# Fitting a nanobody to a metallophosphoesterase

How can a binder hold a surface made largely of loops, where acidic and basic side chains lie among aromatic and aliphatic ones? It must cover nonpolar patches while finding partners for the polar groups it buries. A Nitrobacteraceae metallophosphoesterase poses this problem to a 118-residue nanobody.

Target: MKIWPLSDLHMELTRGWDLPGAADRPPFDVMVVAGDVMPGFARGVRWLAERVVDRPVIMVAGNHEHYGRDLDREIEKAREAATGTNVTVLQNSTAIVNGVLFLGATYWTDFDLFGTPIASMSVAAEMLNDYRKIRVDNYSRRLRPQHTLLRHRESRAFVEETLRAAPATMKRVLVTHHPVHPVGGRSRPHGHDLAGDQLAPAYMSDCSELFELGLDAAVSGHTHVSLDEIVGKTRLISNSKGYGPWTAGERWENPHFDPLFTFDI

Starting nanobody: QVKLEESGGGLVQAGGSLRLSCAASGSRFILDTMGWFRQAPGKEREFVADIRAIALITYYADSVKGRFTIYRDNYKNTVYLQMNSLKPEDTAVYYCNAKNYADRKEYWGQGTQVTVSS

All structures and binding effects here are computed, not measured. Numbering is sequential along each chain, without an antibody scheme. Each step tests one binder substitution against the baseline, the best design so far.

## Step 1

Problem: What does p.Arg52Phe do in CDR2?

Solution: Predicted binding is reduced. Arg52 hydrogen-bonds to the target's His224 backbone and rests against His224 and Glu253. Phenylalanine keeps only the Glu253 contact, and its lack of a hydrogen-bond donor probably matters.

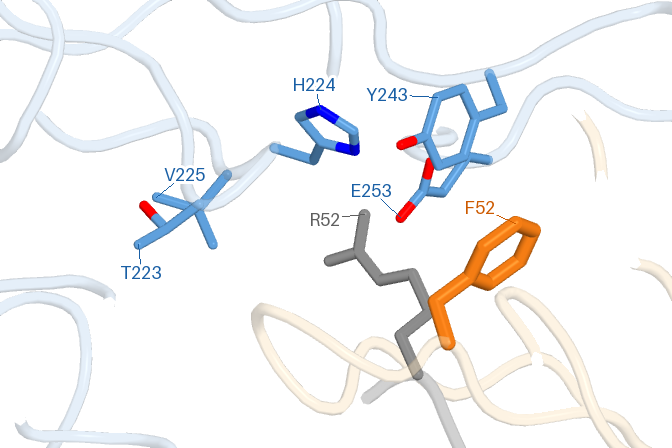
Substitution p.Arg52Phe near His224 and Glu253, with the old side chain gray, the new one orange and target residues blue. In every panel, a dashed line is a polar contact in that particular model; only those that persist from model to model count as bonds in the text.

## Step 2

Problem: How does p.Asp50Ser, also in CDR2, fare?

Solution: Predicted binding is essentially unchanged. Serine gives up a salt bridge to the target's Arg251. New interactions may compensate, including a salt bridge from binder Arg28 to target Glu126. Asp50 stays.

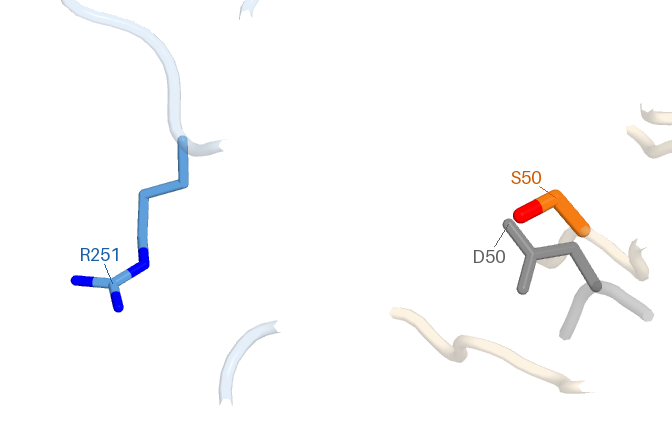
Substitution p.Asp50Ser beside target Arg251.

## Step 3

Problem: What follows from reversing a CDR2 charge with p.Arg52Glu?

Solution: The predicted loss is large. No reliable binding arrangement emerges, so new contacts cannot be read. Plausibly, the carboxylate repels the target's Glu253, and it cannot donate to the His224 backbone.

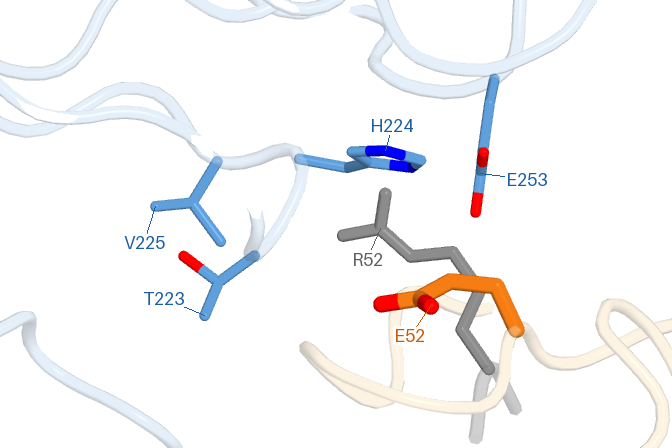
Substitution p.Arg52Glu near target His224 and Glu253.

## Step 4

Problem: How does CDR2 respond to an isomer, p.Ile54Leu?

Solution: The swap is computed to be unfavorable. Isoleucine fits against the target's Tyr203, His222 and Thr223; leucine retains only Tyr203. Binder Ile30 and Asn74 also lose hydrogen bonds, suggesting that moving the branch point disturbs the wider fit.

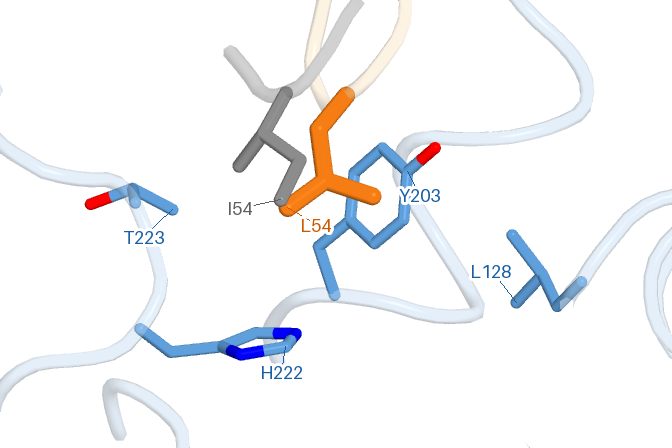
Substitution p.Ile54Leu among target Tyr203, His222 and Thr223.

## Step 5

Problem: What happens with p.Asp32Ala in CDR1?

Solution: This is a predicted loss. Both side chains contact the target's Tyr243, but the backbone hydrogen bond between binder Ile30 and target Met127 disappears. Aspartate may help hold CDR1 in shape.

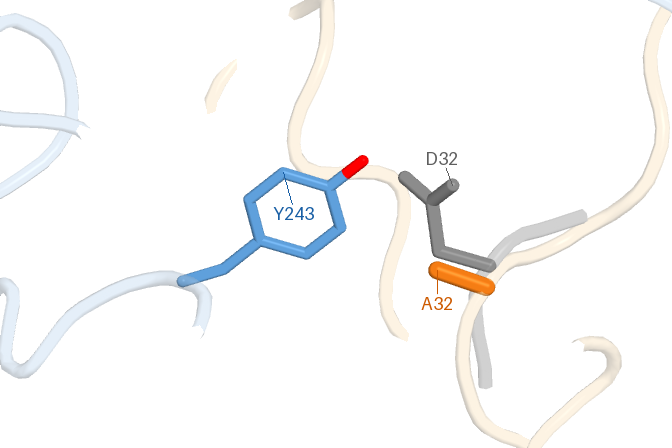
Substitution p.Asp32Ala beside target Tyr243.

## Step 6

Problem: What comes of trading a CDR2 ring for an amide, p.Tyr59Gln?

Solution: Predicted binding is improved, and Gln59 joins the baseline. Tyrosine grazes the target's Arg251, while glutamine also brushes Trp252 and Glu253. A flexible polar group may suit this loop, although such light contacts explain little.

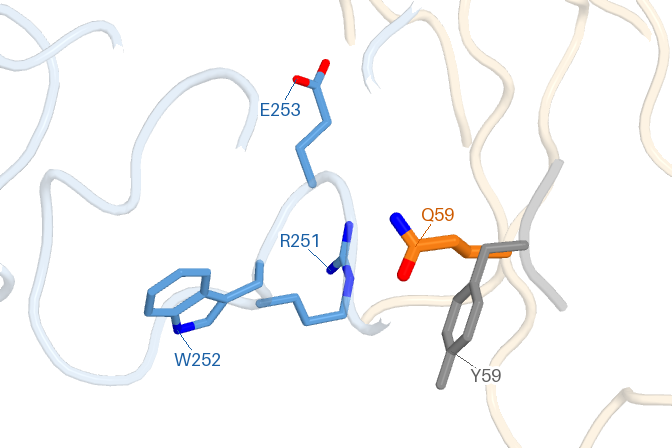
Substitution p.Tyr59Gln near target Arg251, Trp252 and Glu253.

## Step 7

Problem: What is the effect of p.Ala53Arg in CDR2?

Solution: It is computed to be strongly unfavorable. Alanine lies lightly against the target's Asp197 and Tyr203; arginine skims Leu128, Leu199, Tyr203 and Tyr243. The nanobody shifts, and its Phe29 and Ile30 lose contacts, including the Met127 hydrogen bond. These largely nonpolar surroundings seem unable to house a long cation.

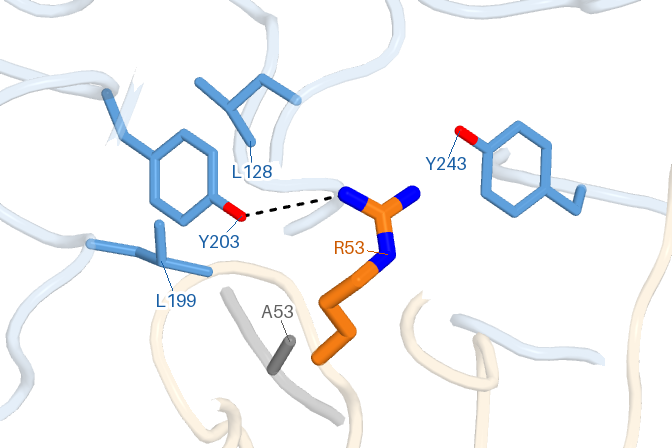
Substitution p.Ala53Arg among target Leu128, Leu199, Tyr203 and Tyr243.

## Step 8

Problem: What does removing a CDR1 charge with p.Arg28Met do?

Solution: Predicted binding holds about level, so Arg28 remains. Either side chain makes only glancing contact with the target's Glu126 and Met127, apparently leaving little at stake.

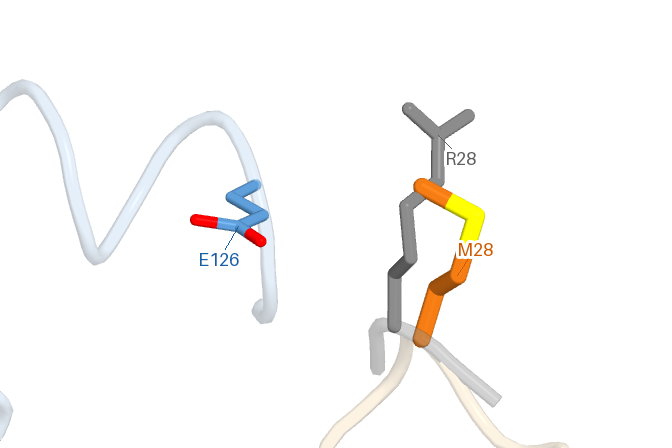
Substitution p.Arg28Met beside target Glu126.

## Step 9

Problem: How does p.Gln59Val compare in CDR2?

Solution: Valine brings a predicted loss. It still grazes the target's Arg251 but no longer reaches Trp252 or Glu253. Tyrosine misses those too, so glutamine's flexible polar reach may be what counts.

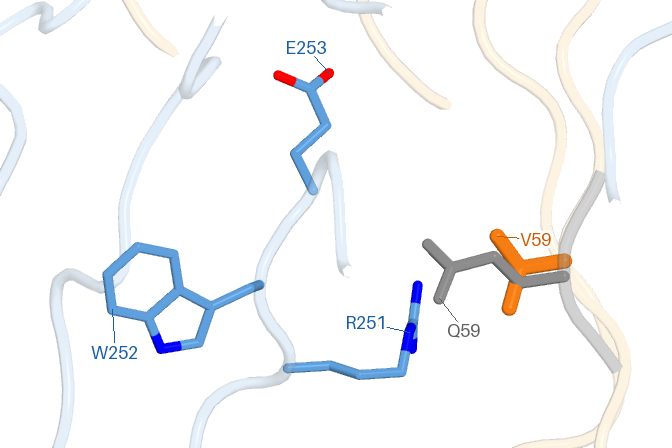
Substitution p.Gln59Val near target Arg251, Trp252 and Glu253.

## Step 10

Problem: And a branched side chain in CDR1, p.Arg28Leu?

Solution: The change is computed to be about neutral and is not kept. Leucine skims only the target's Glu126, dropping Met127, while binder Ala55 picks up target Gly185. Position 28 appears tolerant.

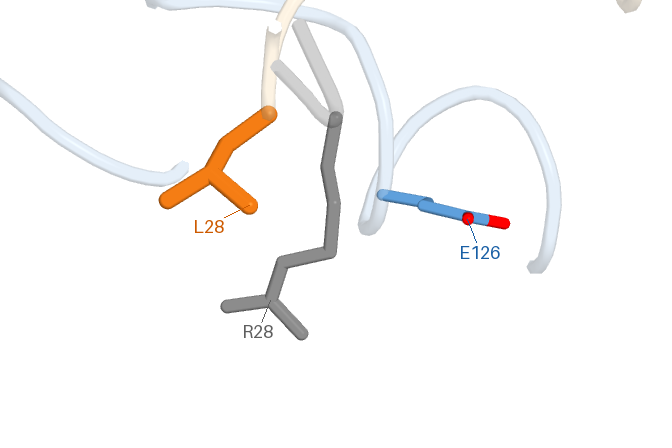
Substitution p.Arg28Leu beside target Glu126.

## Step 11

Problem: What results from p.Ile57Thr in CDR2?

Solution: A predicted gain carries Thr57 into the baseline. The side chain exchanges the target's Val225 for Ser187. Threonine keeps the β-branch but is smaller and polar, which may suit a serine neighbor, though no hydrogen bond between them appears.

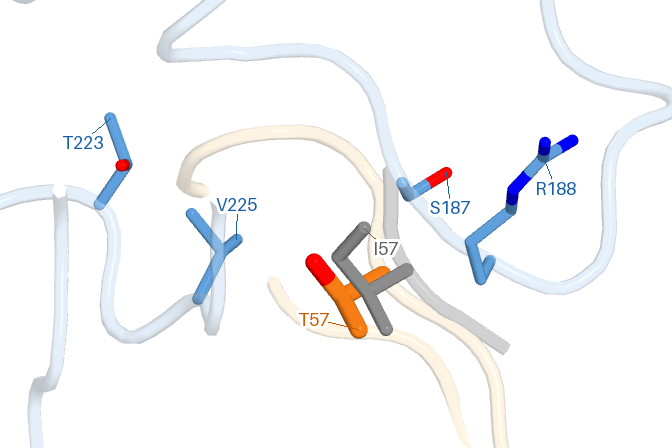
Substitution p.Ile57Thr near target Ser187 and Val225.

## Step 12

Problem: How does CDR1 take p.Phe29Leu?

Solution: Leucine is computed to be favorable and enters the baseline. Phenylalanine rests on the target's Arg132; leucine keeps that contact and adds Asn129. A smaller aliphatic group may settle against this helical stretch better than a flat ring.

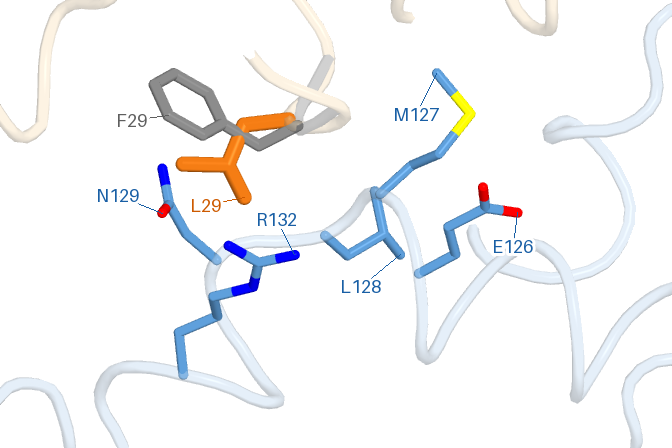
Substitution p.Phe29Leu beside target Asn129 and Arg132.

## Step 13

Problem: What about p.Arg52Asn in CDR2?

Solution: Predicted binding is much the same, and arginine stays. In this baseline, Arg52 forms a salt bridge with the target's Glu253; asparagine offers a hydrogen bond instead. Given the phenylalanine and glutamate results, a donor seems more important than positive charge, although added contacts at binder Ala55 and Asn74 may help.

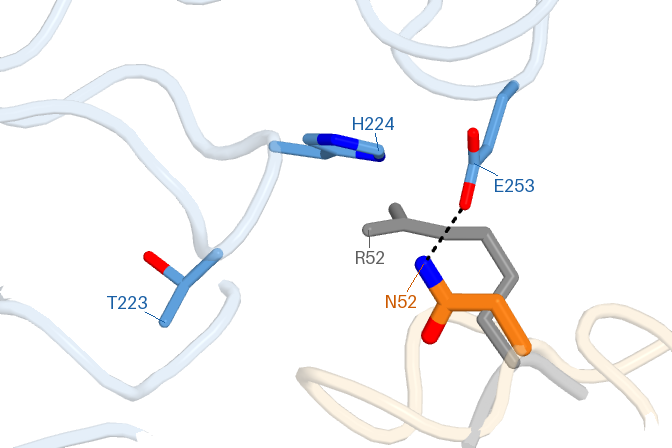
Substitution p.Arg52Asn beside target Glu253.

## Step 14

Problem: What happens when p.Ile54Glu puts an acid into CDR2?

Solution: There is no clear predicted change, so Ile54 is retained. Glutamate loses the target's His222 but keeps Tyr203 and, unlike leucine, Thr223. Binder Arg52 also gains a hydrogen bond to target His224. Fit may matter more here than hydrophobicity.

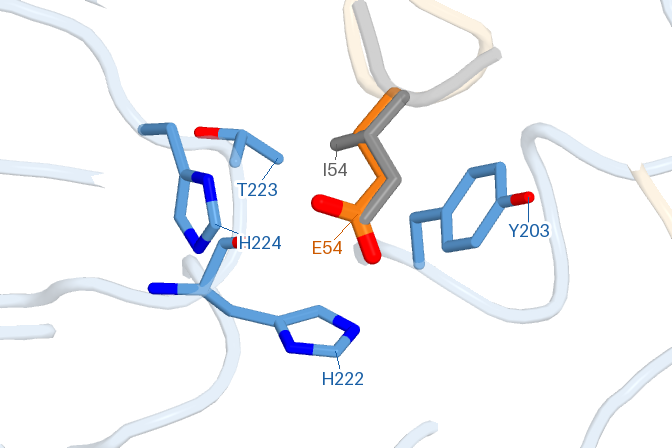
Substitution p.Ile54Glu among target Tyr203, His222 and Thr223.

## What this target wants

The best design comes from step 12 and carries p.Phe29Leu/p.Ile57Thr/p.Tyr59Gln. Its interface is modelled with confidence, and predicted binding is greatly improved over the start.

Final nanobody: QVKLEESGGGLVQAGGSLRLSCAASGSRLILDTMGWFRQAPGKEREFVADIRAIALTTQYADSVKGRFTIYRDNYKNTVYLQMNSLKPEDTAVYYCNAKNYADRKEYWGQGTQVTVSS

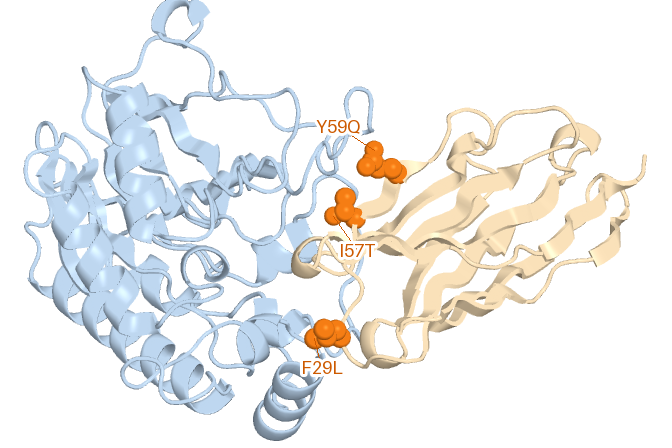
The final complex, with the target pale blue, the binder pale orange and side chains differing from the start as orange spheres.

In the binder's CDR1, the predictions favor leucine at 29 against target Asn129 and Arg132, aspartate at 32, and an intact backbone hydrogen bond from Ile30 to target Met127. Position 28 is permissive, even though Arg28 pairs with target Glu126 in the final model.

In CDR2, they favor a donor at 52 facing target Glu253, small alanine at 53, and a side chain at 54 that meets both Tyr203 and Thr223 of the target. Threonine is preferred at 57, as is glutamine at 59, which in the final model hydrogen-bonds to the target's Trp252 backbone. The salt bridge from Asp50 appears replaceable.

Other modelled contacts go untested. Framework Asn74 hydrogen-bonds to target Asp197. In CDR3, Lys99 and Asp103 pair with target Glu250 and Lys133, while Tyr101 lies against target Tyr243 and Trp246.

Above all, the predictions argue against glutamate at binder position 52 and arginine at 53. They also disfavor alanine at 32, phenylalanine at 52, leucine at 54 and valine at 59.